Client: The target is a glutathione transferase from Sphingomonadaceae.

Target sequence: MLTVHHLGVSQSDRIVWLCEELDIPYELVRYDRDPVTRLAPAAYKALHPSGTAPVITDDGVTLAESGAIIDYIVARHGGGRLTLNVEHLDFARFLYWYHFANGSLMPCMMMLMAEGGMAQVMRDRAGRNLTALETHFADNHHWLAGEVFTVADIMIMFPLTTMRSFISLDLSPYPNVRAYLAQSARSCDFGHVEEQRLNMAIYQARSCPPIS

Starting minibinder: SEFIEAMKEFWVGALRRQYENLLAALREIVAEAGDPEKEKLAKDIEKDMKDLYEEYKAILENVIENEPDVTFDDLMNILMEFRYYVQKLIAKVL

Folding the sequences together gives this model.
Amino acid sequence: MLTVHHLGVSQSDRIVWLCEELDIPYELVRYDRDPVTRLAPAAYKALHPSGTAPVITDDGVTLAESGAIIDYIVARHGGGRLTLNVEHLDFARFLYWYHFANGSLMPCMMMLMAEGGMAQVMRDRAGRNLTALETHFADNHHWLAGEVFTVADIMIMFPLTTMRSFISLDLSPYPNVRAYLAQSARSCDFGHVEEQRLNMAIYQARSCPPIS
Amino acid sequence: SEFIEAMKEFWVGALRRQYENLLAALREIVAEAGDPEKEKLAKDIEKDMKDLYEEYKAILENVIENEPDVTFDDLMNILMEFRYYVQKLIAKVL
């Protein structure tokens, strides 16, 4: 039985969203945070040596890393849905954008949380990453892989939405990225994942520069 | 110690930026709606957001001072929780 171990409000949202998009059975096990410190309980941290979110279990398998978890769920439970096989014309494009989210964009967003000289250097890199996305969508691609929604679109939502609350990121120069976020908010079925529904509703509506 | 103060500066700073970004989102949503009832409700929401920010600031400071094994992911998860509760407040004007 596929079990998603959920530390309340955490990075597990993309995994729950994937399961809802695939319409597959899964168990959601919630862990309460310490009432004073709001830290994860020992039971959650014992699930995996990383002590991080997300974590899944499935018939004796324990797996962390969001990309690995998504690949596992799609292959084992999803019948390959929301991915492109090697025969598809857009296969290479799919691979690029799927790995871009965690390999290029997310590290950049994480470093922008740091103030000082490193954040300054990373703003140029963030601009190049956003320009790549803008150029892609300007070519009338509706989704990252092209014509169809894939797990690449699920992966990209965390850096493009959630991370914007932690950093100063102005999307006004990127109208096609903004249109993509608006399309995603209208088109995606987040199911019962309240956190992701709120995340999209607020950030789809907000594209303006940070308050000075 | 200097290390603890640097940790507080980083994480309380991140919380403050998060609070300010969410406050900007609320004000933008309300301004675009142009609805006097939403404008009135937003003032109450801003007060609740400030109270929540002060609560989570105190939580972060306590954890940083008193929990020697706290990790980057632990502190990030606290910020994620604050974000969610503030988003629930903002949802009242959506």

Consultant: All structures and effects on binding discussed here are computed predictions, not measurements.

Client: Would you expect Val70Leu to destabilise the binder–target complex?

Consultant: No, predicted stability stays about the same. In a binder loop, Val70 only grazes the target's Leu39, while the longer leucine rests against it. Elsewhere, binder Asn21 loses a hydrogen bond to the backbone of target Arg164. The mutation is not kept.

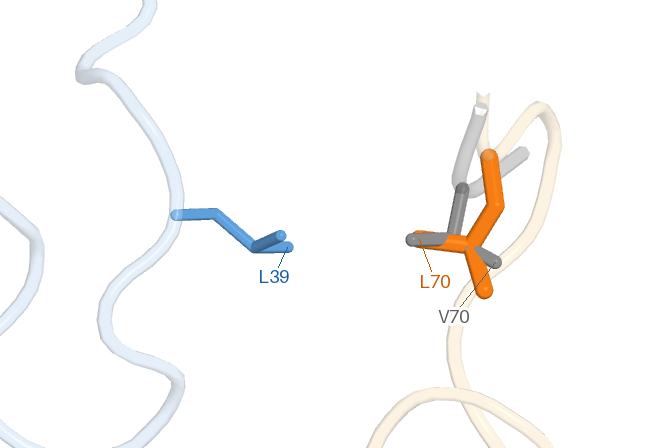
Val70Leu beside target Leu39, with the old side chain gray, the new one orange and the target blue. Only one of the repeated predictions is pictured each time, with dashes for its possible hydrogen bonds; the text follows the consensus of the predictions, so the two can differ.

Client: Is the Tyr84Met candidate predicted to improve on the parent sequence?

Consultant: No, they are roughly equal, so the parent stays. In the binder's third helix, Tyr84 touches target Val9, Glu194, Glu195 and Leu198, and hydrogen-bonds to Glu194. Methionine keeps only Val9, which suggests that the ring's other contacts are dispensable.

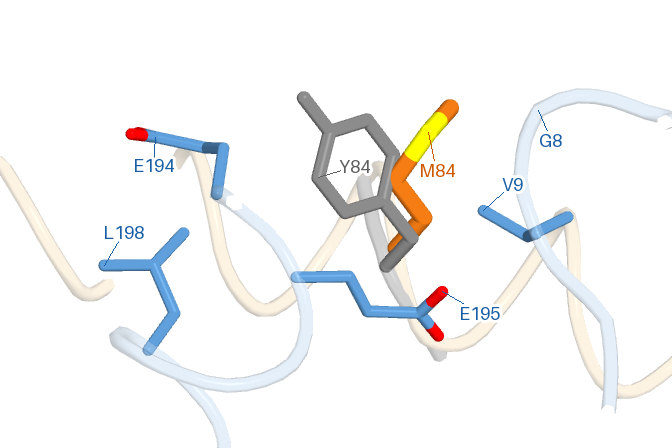
Tyr84Met with target Val9, Glu194, Glu195 and Leu198.

Client: Is binding worse or better with Met76Leu?

Consultant: Neither, by prediction. This third-helix position keeps target Phe166 and trades target Met113 for Met163. Either hydrophobic side chain seems to suit this greasy patch, and methionine stays.

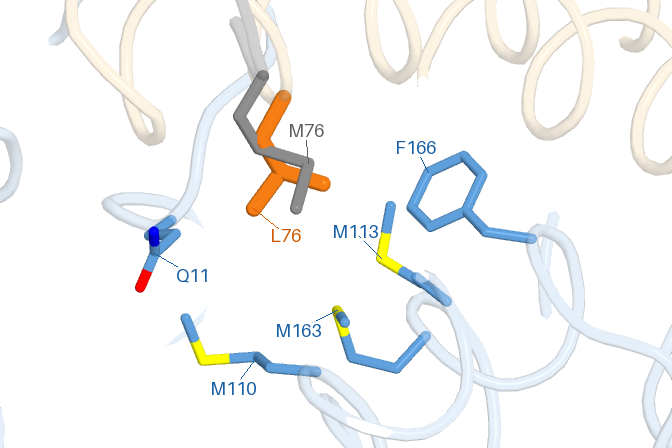
Met76Leu with target Met113, Met163 and Phe166.

Client: If the parent sequence acquires Ala24Val, which way does binding move?

Consultant: Probably nowhere; the prediction is flat. Neither residue makes a lasting target contact from this spot in the first helix, and binder Glu28 loses touch with target Arg206. Alanine stays.

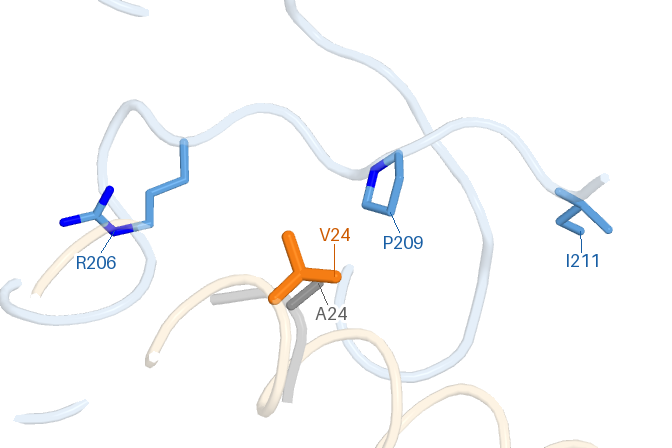
Ala24Val with target Arg206, Pro209 and Ile211.

Client: Does Gln18Gly/Arg83Asn improve complementarity at the interface?

Consultant: Yes, predicted binding improves, and this candidate becomes the parent sequence. In the first helix, Gln18 lies against target Ser165 and Phe166, whereas glycine forms a backbone-to-backbone hydrogen bond with Ser165. In the third helix, Arg83 touches target Thr162, whereas asparagine hydrogen-bonds to Ser165 and meets Phe166. Smaller residues may let both helices settle around Ser165, but the mutations arrive together, so neither can claim the gain alone.

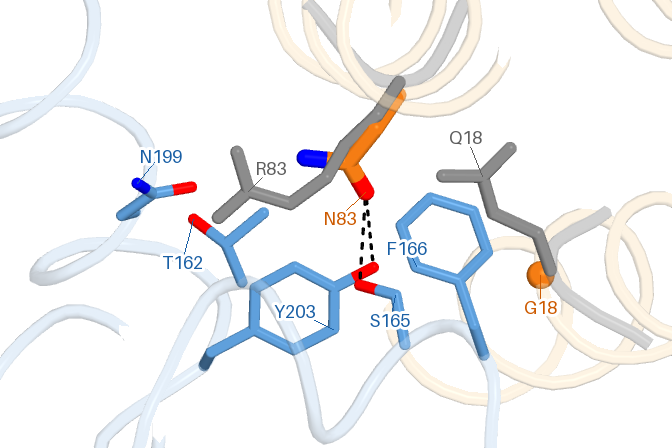
Gln18Gly/Arg83Asn with target Thr162, Ser165 and Phe166.

Client: Would you expect Asn83Leu/Gln87Trp to destabilise the complex?

Consultant: No, modelled stability is about the same. Leu83 lies against target Thr162, Ser165 and Phe166 but gives up the hydrogen bond to Ser165. A turn further along, Trp87 keeps target Leu198 and Asn199, losing glutamine's hydrogen bond to Asn199 and its contact with Ile202. Binder Gly18 also loses its backbone bond. Added nonpolar surface may offset these losses, and the parent stands.

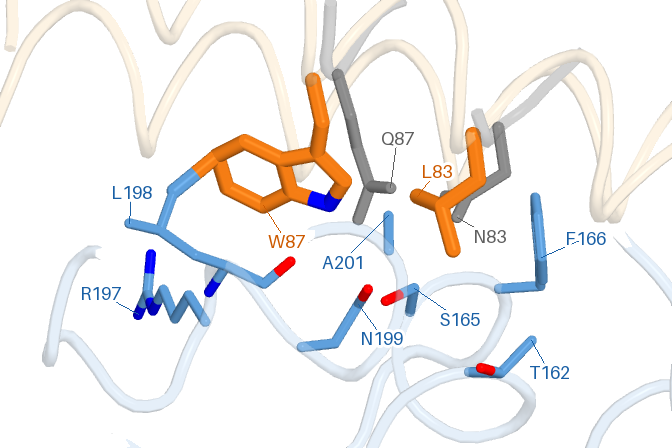
Asn83Leu/Gln87Trp with target Ser165, Phe166, Leu198 and Asn199.

Client: Is Ile59Met/Ile78Trp predicted to be an improvement on the parent sequence?

Consultant: No, a step backward, and both are dropped. The two isoleucines, in the second and third helices, lean on target Arg38, as do their replacements. Trp78 also touches target Thr37 and hydrogen-bonds to its backbone. These added contacts do not explain the decline, and either mutation could be responsible.

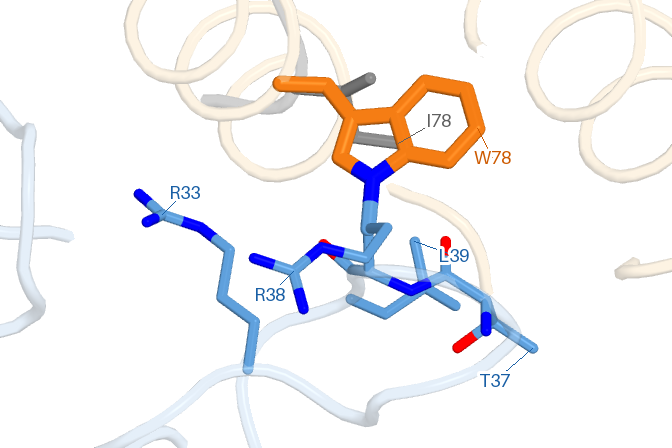
Ile78Trp with target Arg33, Thr37, Arg38 and Leu39.

Client: Is binding worse or better with Lys88Glu?

Consultant: Neither; it is computed to be about unchanged. Lys88, in the third helix, rests on target Leu198, which the shorter glutamate hardly reaches. Binder Tyr84 also lets go of target Glu194, again suggesting that this hydrogen bond matters little. Lysine stays.

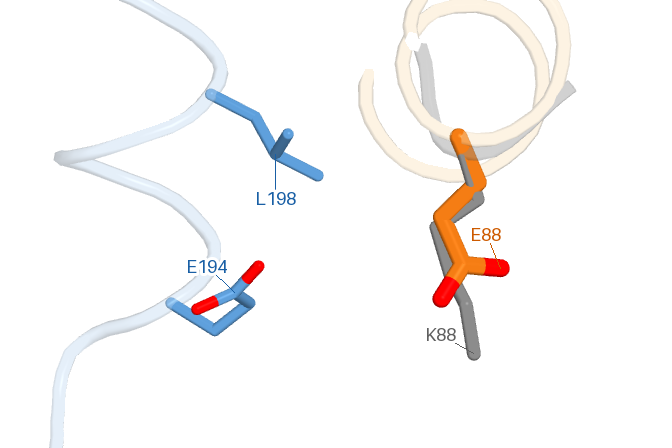
Lys88Glu with target Glu194 and Leu198.

Client: If the parent sequence takes on Phe72Pro, which direction does binding move?

Consultant: Upward, according to the prediction, and this is the new parent sequence. Phe72 touches target Met110, while proline has no persistent target contact, and binder Leu22 loses target Tyr203. The contacts therefore do not account for the gain. Position 72 is at the start of the third helix, where proline often fits well, so the benefit may lie in the binder's own shape.

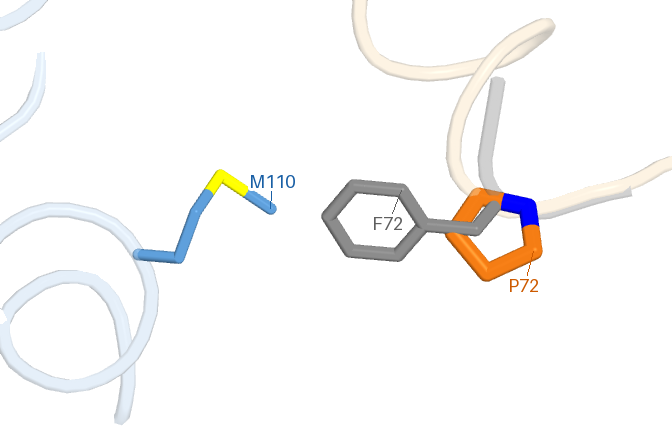
Phe72Pro with target Met110.

Client: Does Asn83Arg/Gln87Leu improve the fit to the target?

Consultant: No, predicted binding is essentially unchanged. Arg83 keeps the hydrogen bond to target Ser165, adds one to Asn199 and forms a salt bridge with Glu195. Leu87 loses glutamine's bond to target Asn199 but lies against Leu198, Asn199 and Ile202. The richer network brings no net advantage, so neither mutation is kept.

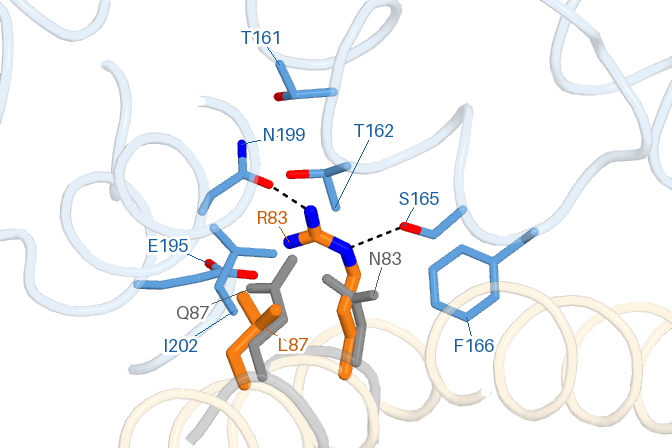
Asn83Arg/Gln87Leu with target Ser165, Glu195, Asn199 and Ile202.

Client: Would you expect Leu79Phe to destabilise the complex?

Consultant: Yes, the complex is predicted to be less stable. Leu79, in the third helix, sits against target Phe166. Phenylalanine keeps that contact and also reaches target Met113. The rigid ring may crowd a patch that binder Met76 already occupies. Leucine stays.

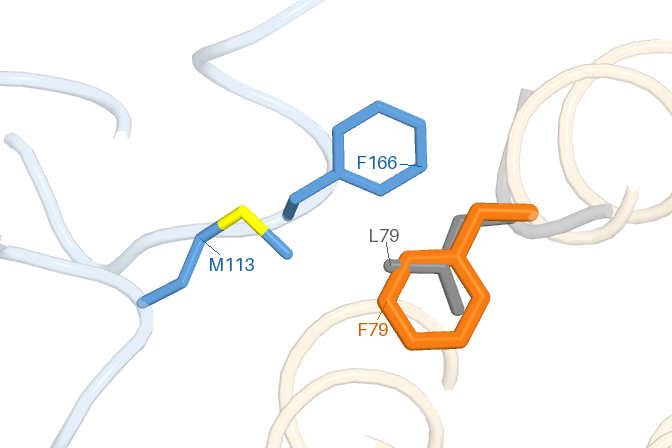
Leu79Phe with target Met113 and Phe166.

Client: Is Gln87Leu alone predicted to improve on the parent sequence?

Consultant: No, it is roughly equal and is not kept. Leucine exchanges the hydrogen bond to target Asn199 for added contact with Glu195 and Leu198, apparently an even trade. Since this candidate matches the parent with or without Asn83Arg, asparagine and arginine seem similarly acceptable at binder position 83.

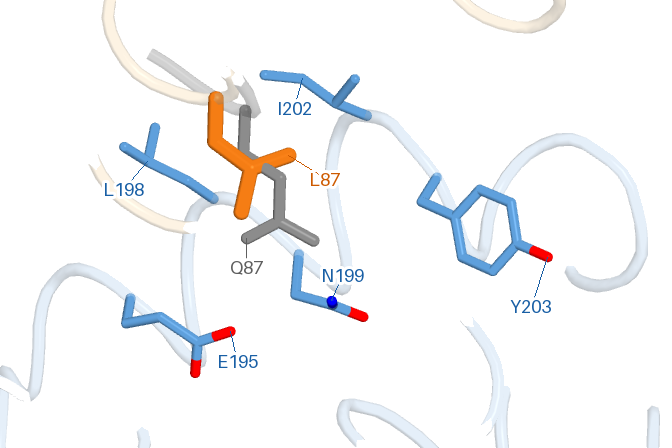
Gln87Leu with target Glu195, Leu198, Asn199 and Ile202.

Client: Is binding worse or better with Asn21Gln/Val63His?

Consultant: Worse, in the prediction, so the parent stands. In the first helix, Asn21 hydrogen-bonds to the backbone of target Ser165 and Ile167. Glutamine adds a bond to the Arg164 backbone and shifts from target Ile211 to Cys208. In the second helix, His63 keeps valine's contacts with target Thr37 and Leu39 and bonds to the Thr37 backbone, while binder Glu67 loses Leu39. Either larger residue might fit less comfortably, but the contacts do not settle the cause.

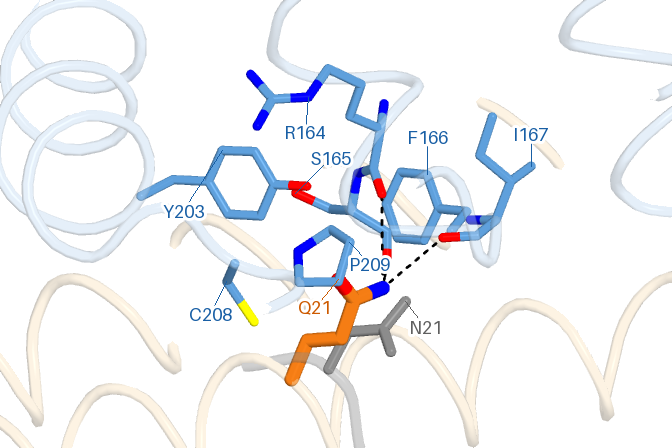
Asn21Gln with target Arg164, Ser165, Ile167 and Cys208.

Client: If the present parent sequence acquires Val70Leu, where does binding go?

Consultant: Probably nowhere; it is again predicted to stay flat. Leucine once more firms up the loop's glancing contact with target Leu39 without benefit, so valine stays.

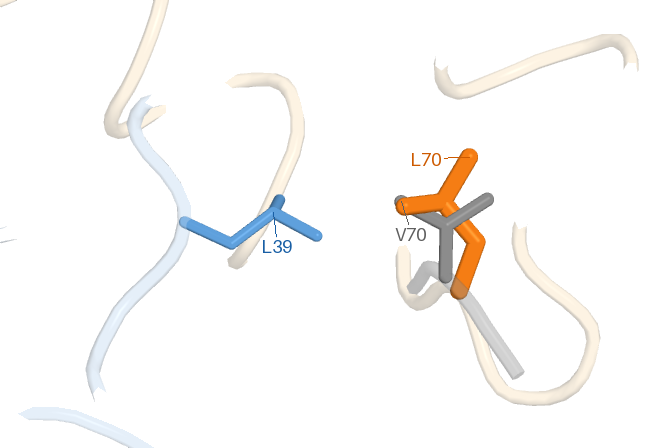
Val70Leu with target Leu39.

Client: Does Gln87Glu improve complementarity with the target?

Consultant: No, expected binding is about the same. Glutamate retains the hydrogen bond to target Asn199 and adds contact with Leu198 and Glu195, although Glu195 shares its negative charge. The position appears tolerant, and glutamine stays.

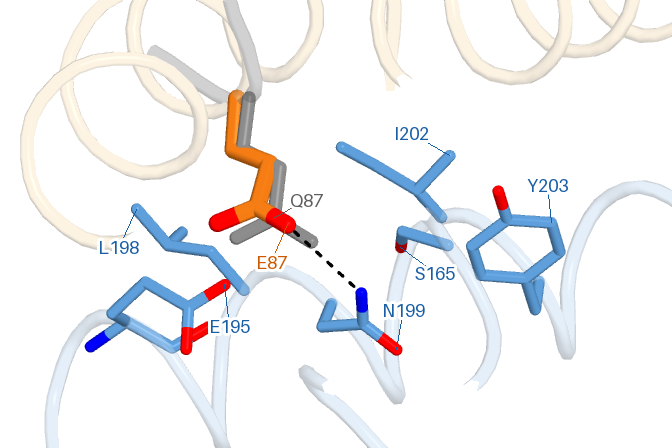
Gln87Glu with target Glu195, Leu198, Asn199 and Ile202.

Client: Would you expect Leu94Val to destabilise the complex?

Consultant: No, computed stability holds level. Leu94, at the binder's C-terminus, only brushes target Ala201 and Ile202, so there is probably little to lose when valine falls short of them. The mutation is not kept.

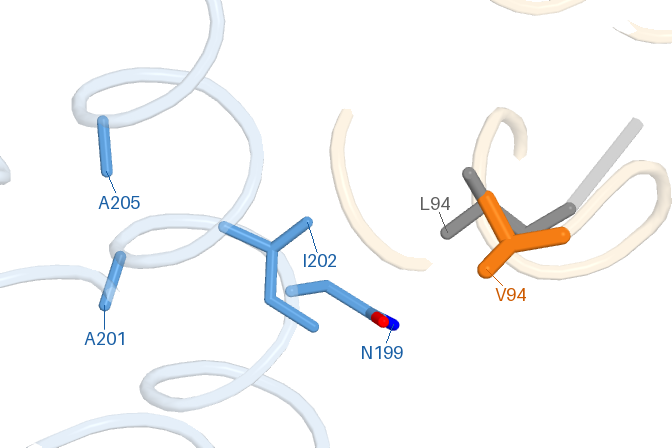
Leu94Val with target Ala201 and Ile202.

Client: Which candidate is best overall?

Consultant: The one carrying Gln18Gly/Phe72Pro/Arg83Asn. It is predicted to bind far better than the start, and its interface is modelled with confidence.

Its sequence is: SEFIEAMKEFWVGALRRGYENLLAALREIVAEAGDPEKEKLAKDIEKDMKDLYEEYKAILENVIENEPDVTPDDLMNILMEFNYYVQKLIAKVL

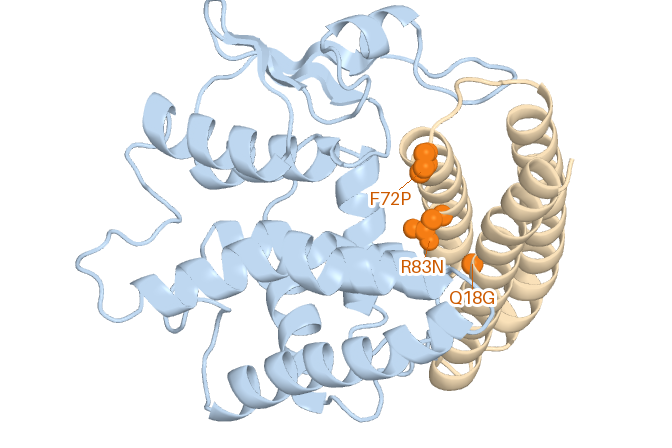
The whole final complex, with the target pale blue, the binder pale orange and Gln18Gly/Phe72Pro/Arg83Asn as orange spheres.

Client: What does this target want from a binder?

Consultant: The predictions favor hydrogen bonds around target Ser165, supplied here by binder Gly18, Asn21 and Asn83, though position 83 accepts other side chains. Next to these, binder Phe10, Trp11, Met76 and Leu79 give hydrophobic cover to the patch around target Met113 and Phe166, and binder Met80 meets target Val9 and Phe158. Complementary charges pair binder Arg17 with target Glu115, binder Asp74 with target Lys45, and binder Glu81 with target Arg33 and Arg38, although no candidate tests these pairs.

On the binder, the predictions also favor proline over phenylalanine at 72 and are indifferent to the changes tried at 24, 70, 76, 84, 87, 88 and 94. They disfavor Leu79Phe and the pairs Ile59Met/Ile78Trp and Asn21Gln/Val63His. Each of those adds bulk and contacts where the binder already meets the target, so an extra contact alone is a poor reason to enlarge a side chain.